The target is a replication initiator A N-terminal domain-containing protein.

Target sequence: MDERFSKLSVEAKLLYGLMLDRMGLSRTNGLIDSLNRVYIYFTLDEVMECFHCAREKANKLIAELDARGIGLIETKRQRMGKPNIIYVKDFSSCG

Starting nanobody sequence: DVQLVESGGGLVQPGGSLRLSCAASESIFNSPFLAWYRQGPGEQRELVAVIFLRGFIFYADSVKGRFTISRDNAKNMVYLLMSNLRPEDTAVYYCNRHENSPWGQGTQVTVSS

This is the structural model for those sequences.
């Protein structure tokens, strides 16, 4: 599977994998919300650094992954002064 | 400045096996991820397999179960073990970070009887 995943850009597939890889660190560090869901931090600046791309491209990659696209990630805004958090769905669990 | 060198390609029969090697500079080897790509005749380059720094691994559906990506931290090497090779696996194989990073020369894999 999945035809929808196969249509993601190469960079969007890589970004999704990088976010999944980071979830291991979040589990170790106890980054878990009040509903017992593991989350990660992943800023737009980090996307730009990892892929050597401009902000506009980084936003496009995120849009491919979130509700504007395939819906494999969900960004949740936190209170002022706190970074956004990201929930990542495991694509294999959609089976 | 040569930062990635692919090797290990060759001519092999269908059903055969090959192991590709990617020698990377220390800085490139410690990237967040390293990947194998391939480009067949007249085709666009496609992602084949990815290994992430913390050990997560992705495979393209077309190679899942047949190819294995791995890394050797002592040698700064990334490998692609290809098994049960098919004619459609014929391509130039590249090791790289992401598409904005310079590409090496690649290594040719030809699967033919």
């Amino acid at each position: 599977m999945d035809e929808r995943f196969s249509k993601l850009s190469v960079e969007a597939k890589l970004l999704y994998g990088l976010m999944l890889d980071r979830m291991g660190l979040s589990r170790t560090n106890g980054l878990i919300d009040s509903l017992n869901r593991v989350y990660i931090y992943f800023t737009l600046d980090e996307v730009m650094e990892c892929f050597h791309c401009a902000r506009e491209k980084a936003n496009k990659l995120i849009a491919e992954l979130d509700a504007r696209g395939i819906g494999l990630i969900e960004t949740k805004r936190q209170r002022m002064g706190k970074p956004n958090i990201i929930y990542v769905k495991d694509f294999s669990s959609c089976g | 400045d040569v930062q990635l060198v692919e090797s290990g390609g060759g001519l092999v029969q269908p059903g055969g096996s090959l192991r590709l090697s990617c020698a990377a500079s220390e800085s490139i080897f410690n990237s967040p991820f390293l990947a194998w790509y391939r480009q067949g005749p007249g085709e666009q380059r496609e992602l084949v397999a990815v290994i992430f720094l913390r050990g997560f691994i992705f495979y393209a559906d077309s190679v899942k179960g047949r190819f294995t990506i791995s890394r050797d931290n002592a040698k700064n090497m990334v490998y692609l073990l290809m098994s049960n090779l098919r004619p459609e696996d014929t391509a130039v194989y590249y090791c790289n970070r992401h598409e904005n990073s310079p590409w090496g020369q690649g290594t040719q894999v030809t699967v033919s009887s």

Every structure and outcome here is a computed prediction, not a laboratory measurement.

The first variant puts arginine in place of Phe56 in the binder's CDR2 (numbering is sequential along each chain). The phenylalanine rests against target Gly17, Leu20 and Asp21, and its backbone hydrogen-bonds to Asp21. With this swap, the binder is expected to bind about as tightly as the starting design, which remains the reference, the best design so far. Arginine loses Gly17 and sits near the like-charged target Arg27, but keeps the other contacts, suggesting that the ring is dispensable.

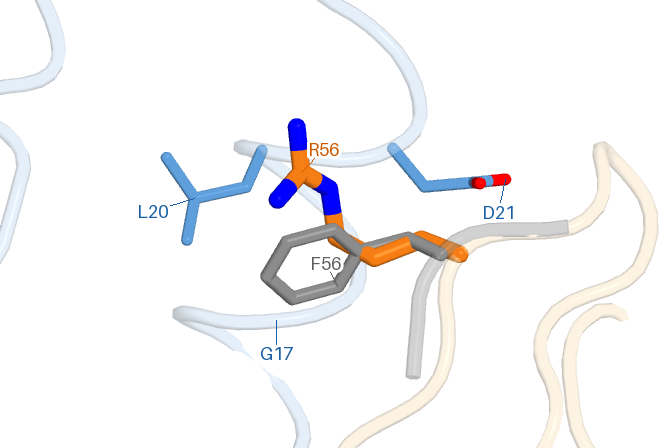
Arginine (orange) in place of Phe56 (gray), with target Gly17, Leu20 and Asp21 (blue). The close-ups each come from a single predicted structure, whose polar contacts are dashed; only those that persist from model to model count as bonds in the text.

The next variant has isoleucine in place of Phe33 in CDR1 and tyrosine in place of Phe52 in CDR2. Phe33 touches target Leu14 and Phe51, while Phe52 covers target Gly17, Leu18 and Asp21. Here the pair sharply lowers predicted binding. No reliable bound arrangement emerges, and the two effects cannot be separated.

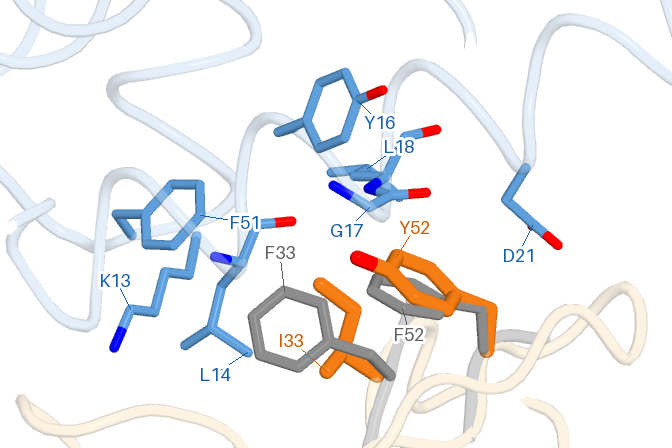
Tyrosine at 52 and isoleucine at 33, overlaid on the reference pose near target Leu14, Gly17, Leu18 and Phe51.

Another variant combines tyrosine in place of Leu53, leucine in place of Arg54, glutamine in place of His98 and serine in place of Asn100. In CDR2, Leu53 grazes target Asp21, and Arg54 contacts Asp21 and Leu25. In CDR3, His98 and Asn100 hydrogen-bond to the target's Cys50 to His52 stretch. What these swaps do, in essence, is reduce predicted binding. Both new CDR2 residues bond to Asp21 through their backbones, but Gln98 keeps only target His52 and Ser100 makes no hydrogen bonds, so the loss may lie in CDR3.

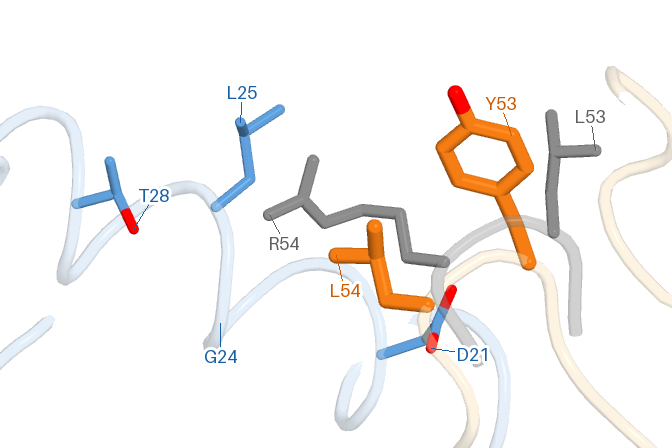
Leucine at 54 and tyrosine at 53, with target Asp21 and Leu25.

Isoleucine in place of Phe33 returns alongside asparagine in place of Arg54, altering the residues that meet target Leu14 and Phe51, and Asp21 and Leu25, respectively. For this binder, the modelled association is strongly disfavored relative to the reference. Its placement is uncertain. Both variants with Ile33 fare badly, which hints that the ring matters, although neither isolates it.

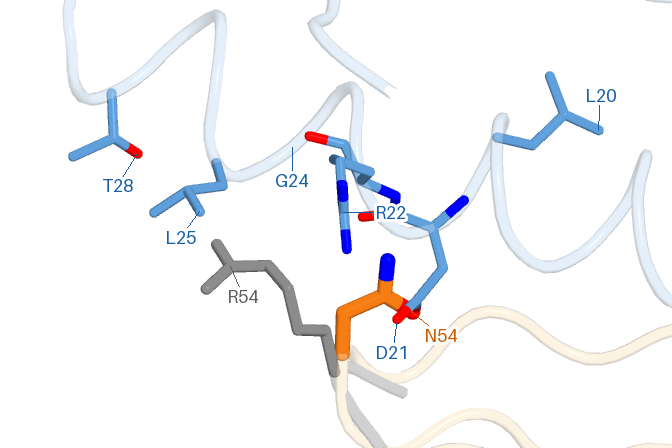
Asparagine at 54, overlaid on the reference pose near target Asp21 and Leu25.

Asparagine in place of Phe58 changes a CDR2 residue lying against target Phe5, Tyr16 and Gly17. With this swap, the binder is expected to bind less tightly. Asn58 finds no lasting contact, and binder His98 loses its bond to target Cys50. Binder Pro32 and Glu99 gain packing on target Cys50 and Val10, respectively, apparently too little to compensate in this design.

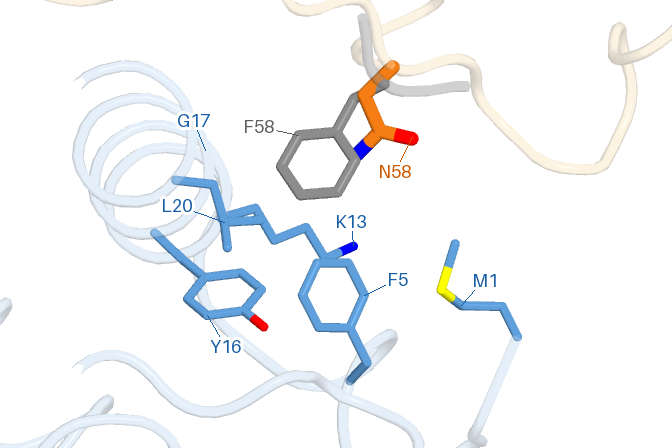
Asparagine in place of Phe58, with target Phe5, Tyr16 and Gly17.

The following variant carries threonine in place of Phe52, glutamate in place of Arg54, glutamine in place of Arg97 and aspartate in place of Glu99. The original CDR2 pair covers the target helix around Asp21; in CDR3, Arg97 brushes target Leu14 and His52, and Glu99 lies near target Glu11. Here the swaps greatly lower computed binding. No dependable complex is predicted. Losing the ring and bringing an acid toward Asp21 are both plausible causes.

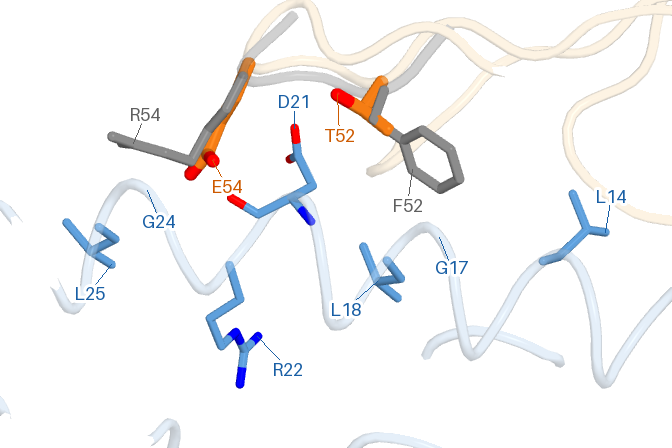
Glutamate at 54 and threonine at 52, overlaid on the reference pose near target Gly17, Leu18, Asp21 and Leu25.

Leucine in place of Phe52 changes only the side chain covering target Gly17, Leu18 and Asp21. Its effect is to reduce predicted binding severely. The binder has no well-defined position, so hydrophobicity alone seems insufficient. Glycine leaves a shallow, exposed patch on a helix, which a flat ring may cover better than a branched chain.

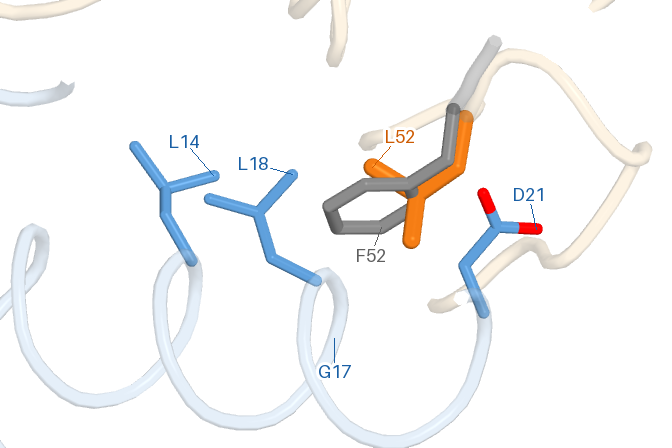
Leucine in place of Phe52, with target Leu14, Gly17, Leu18 and Asp21.

Glycine in place of Phe52 leaves no side chain over that same patch. For the binder carrying it, the predicted association is heavily disfavored relative to the reference. Again no convincing complex appears, probably because the packing is gone and the loop is more flexible.

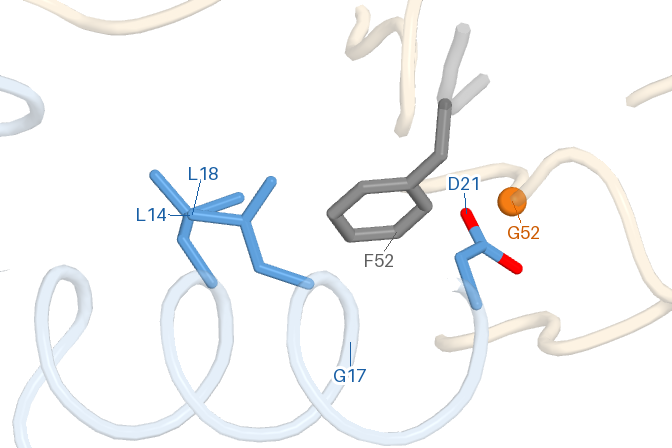
Glycine in place of Phe52, with target Leu14, Gly17, Leu18 and Asp21.

A further variant has serine in place of Pro32, tyrosine in place of Phe33, leucine in place of Phe52 and arginine in place of Gly55. Pro32 lightly touches target Leu18 and Cys50, Gly55 skims target Asp21, and the two rings cover the surface around target Leu14, Gly17 and Phe51. With these swaps, the binder is expected to bind far less tightly. Its contacts cannot be assigned, and Leu52 alone could account for the loss.

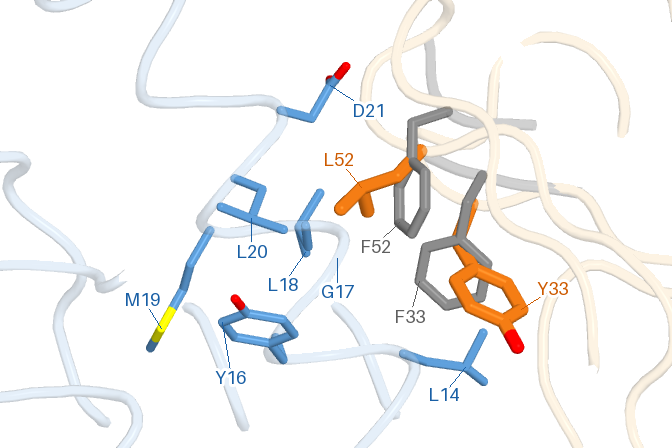
Leucine at 52 and tyrosine at 33, overlaid on the reference pose near target Leu14, Gly17, Leu18 and Asp21.

Threonine in place of His98 alters a residue that leans on target Phe51 and His52 and hydrogen-bonds to His52 and the Cys50 backbone. Here the swap keeps predicted binding roughly steady, and the reference is unchanged. Thr98 retains only Phe51, and binder Asn100 loses its bond to the target His52 backbone, so these particular bonds seem to contribute little.

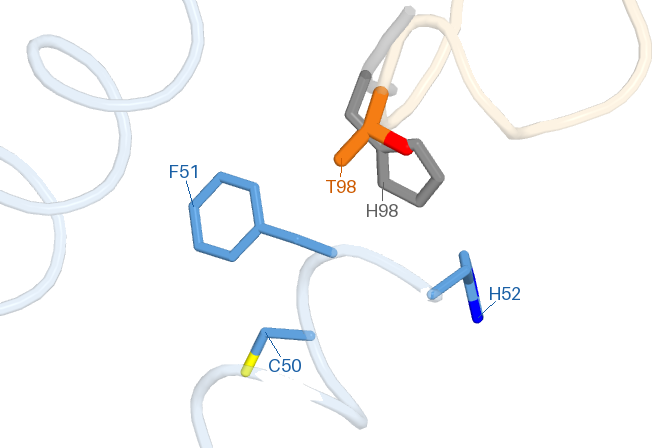
Threonine in place of His98, with target Cys50, Phe51 and His52.

Leucine in place of Val50 lengthens a CDR2 side chain that sits against target Leu14. What this does is reduce modelled binding drastically. No trustworthy structure shows why, but the space may be too tight for an extra carbon.

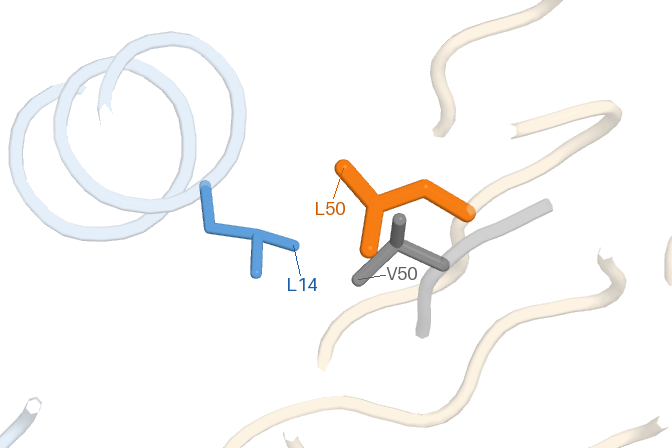
Leucine in place of Val50, with target Leu14.

The next variant brings arginine in place of Leu53, tyrosine in place of Arg54, arginine in place of Phe56 and aspartate in place of His98. The first three positions surround target Asp21, reaching Gly17, Leu20 and Leu25, while His98 meets target Cys50 to His52. For this binder, the predicted association is favored over the reference, and all four swaps are carried forward.

Arg53 adds a backbone hydrogen bond to target Asp21, while Tyr54 and Arg56 keep theirs and lie against target Leu25 and Leu20, respectively. Asp98 touches target Phe51 and bonds to His52. Elsewhere, binder Asn100 trades its bond to target His52 for one to Glu11, and binder Pro32 and Glu99 settle against target Cys50 and Val10. A fuller grip on Asp21 may help, since backbone amides suit a carboxylate, but no single swap can be credited.

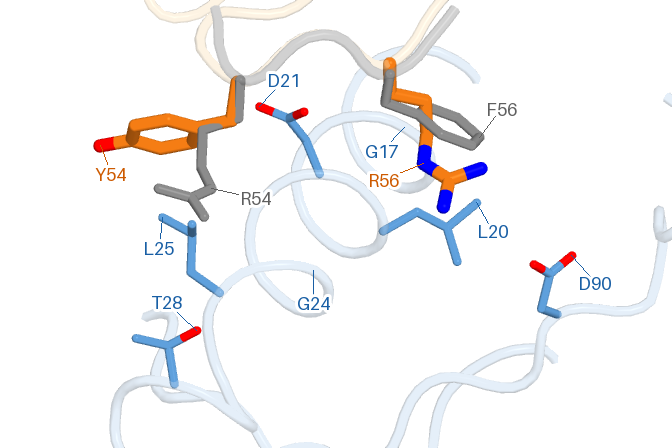
Arginine at 56 and tyrosine at 54, with target Leu20, Asp21 and Leu25.

This new reference receives valine in place of Pro32, leucine in place of Phe52, isoleucine in place of Tyr54 and tyrosine in place of Glu99. On the target, the old residues touch Cys50, the helix from Leu14 to Leu25, and Val10. With these swaps, the binder is expected to bind much less tightly. It cannot be placed reliably, as with every earlier variant bearing Leu52, which is a likely cause.

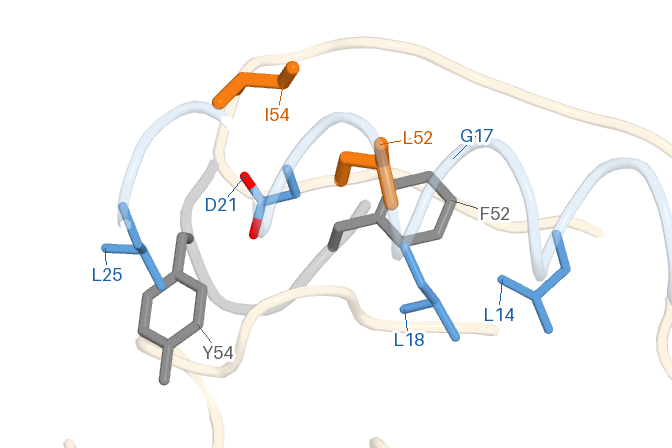
Leucine at 52 and isoleucine at 54, with target Gly17, Leu18, Asp21 and Leu25.

Lysine in place of Arg53 keeps the positive charge on a residue whose backbone bonds to target Asp21. Here the swap leaves computed binding about level and is not retained. Lys53 only grazes Asp21, suggesting that this one bond is not decisive.

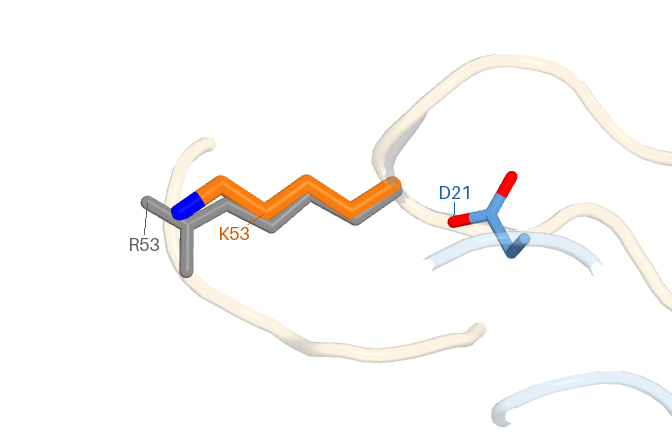
Lysine in place of Arg53, with target Asp21.

Isoleucine in place of Ser31 changes a CDR1 residue with no persistent target contact. What it does is boost predicted binding, and this variant becomes the reference. Ile31 makes no steady contact either, so the contacts do not explain the gain; an indirect effect on loop shape is possible.

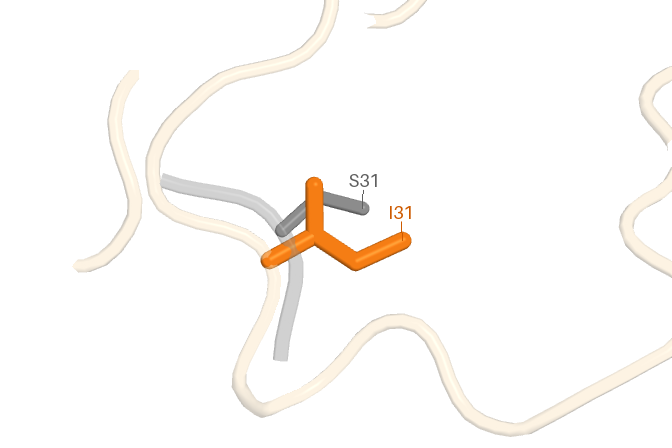
Isoleucine in place of Ser31, with no target residue near enough to be drawn.

Isoleucine in place of Arg53 is then paired with aspartate in place of Phe58. Arg53 bonds to target Asp21 through its backbone, while Phe58 by now has no stable contact. For the binder carrying both swaps, the modelled association is favored over the reference, which it replaces. Ile53 keeps the backbone bond, Asp58 brushes target Gly17, and binder Arg56 gains packing on Gly17. The ring at 58 may have become expendable once it disengaged, which would fit the earlier loss with asparagine, though neither swap is isolated here.

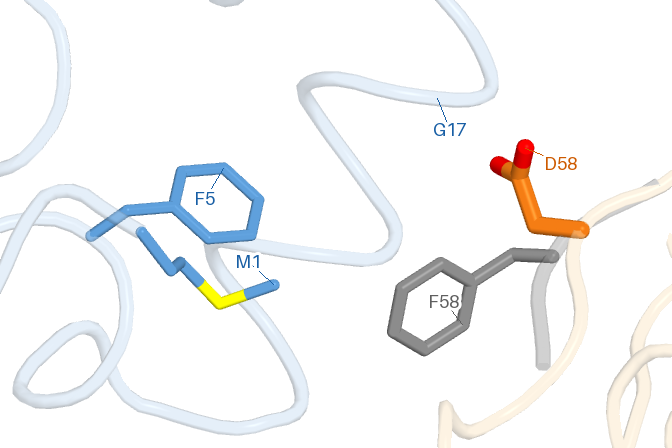
Aspartate in place of Phe58, with target Met1, Phe5 and Gly17.

Isoleucine in place of Pro32 alters a CDR1 residue now nestled against target Leu18 and Cys50. With this swap, the binder is expected to bind far less tightly. Ile32 touches the same residues, and only a bond from binder Ser101 to target His52 disappears. That hardly explains so large a drop; proline's rigidity may be holding the loop in shape.

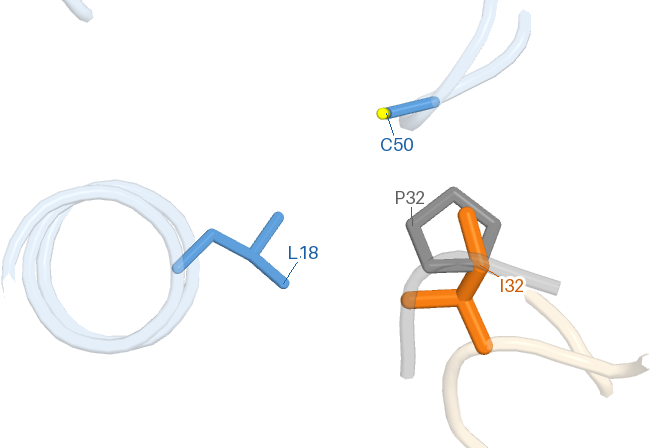
Isoleucine in place of Pro32, with target Leu18 and Cys50.

Another variant has isoleucine in place of Tyr54 and serine in place of Asn100. Tyr54 bonds to target Asp21 and lies against it and Leu25, while Asn100 bonds to target Glu11 and the Phe51 backbone. Here the pair steeply lowers predicted binding. Ile54 keeps only its packing on Asp21, and Ser100 scarcely reaches its partners. Binder Phe33 also loses target Leu18, and binder Asp98 and Ser101 each lose a contact with target His52. The interface appears to loosen broadly, and either swap could be responsible.

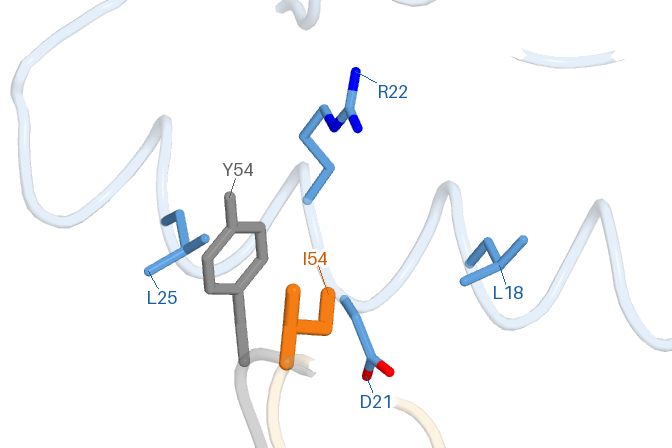
Isoleucine in place of Tyr54, with target Asp21 and Leu25.

Serine in place of Phe52 puts a small polar group where the ring covers target Leu14, Gly17, Leu18 and Asp21. Its effect is to reduce predicted binding greatly. No credible bound position remains, suggesting that the gains elsewhere still depend on this ring.

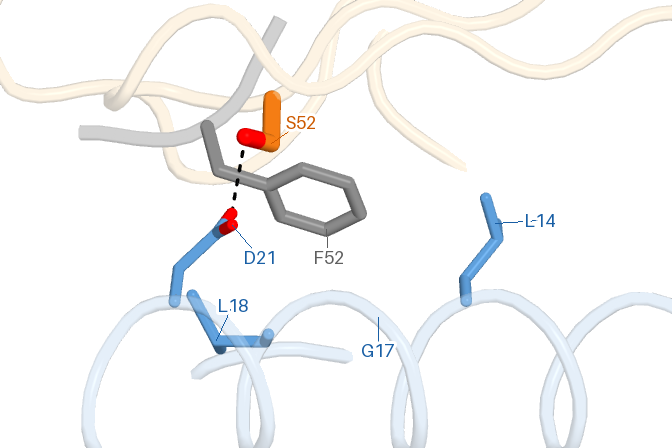
Serine in place of Phe52, with target Leu14, Gly17, Leu18 and Asp21.

The best design overall carries Ile31, Ile53, Tyr54, Arg56, Asp58 and Asp98. It is predicted to bind far more tightly than the starting nanobody, through a confidently modelled interface.

Final sequence: DVQLVESGGGLVQPGGSLRLSCAASESIFNIPFLAWYRQGPGEQRELVAVIFIYGRIDYADSVKGRFTISRDNAKNMVYLLMSNLRPEDTAVYYCNRDENSPWGQGTQVTVSS

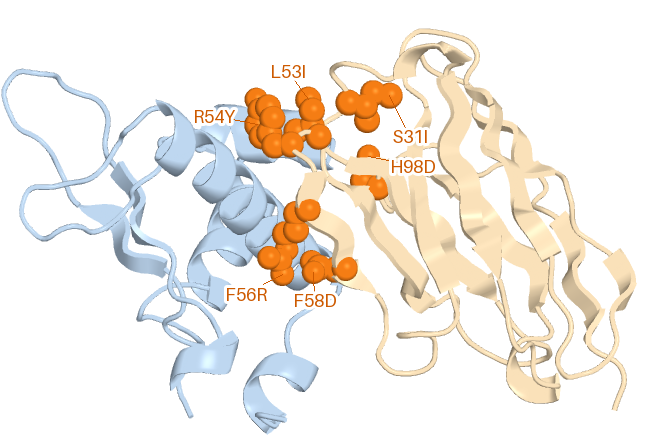
The final complex, with the target pale blue, the binder pale orange and the side chains that differ from the start as orange spheres.

The predictions favor a binder with a closely fitted hydrophobic center. Binder Phe52 lies over target Leu14, Gly17, Leu18 and Asp21, and every variant that replaces it fares far worse. Beside it, the binder does best with a compact Val50 against target Leu14 and a rigid Pro32 against target Leu18 and Cys50. Binder Phe33 is probably worth keeping, though it is never changed alone, and framework Leu47, on target Val10 and Leu14, is untested.

Around this center, the favored design bonds to target Asp21 through the backbone of binder residues 53 to 56, with Tyr54 reaching target Leu25, while binder Asp98, Asn100 and Ser101 offer polar groups to target Glu11, Phe51 and His52. Binder positions 53, 56 and 98 accept quite different side chains, and isoleucine is favored at 31 despite making no steady contact. The predictions argue against replacing Phe52 or Pro32, enlarging Val50, removing the ring at 58 while it still engages the target, and pairing an aliphatic residue at 54 with serine at 100.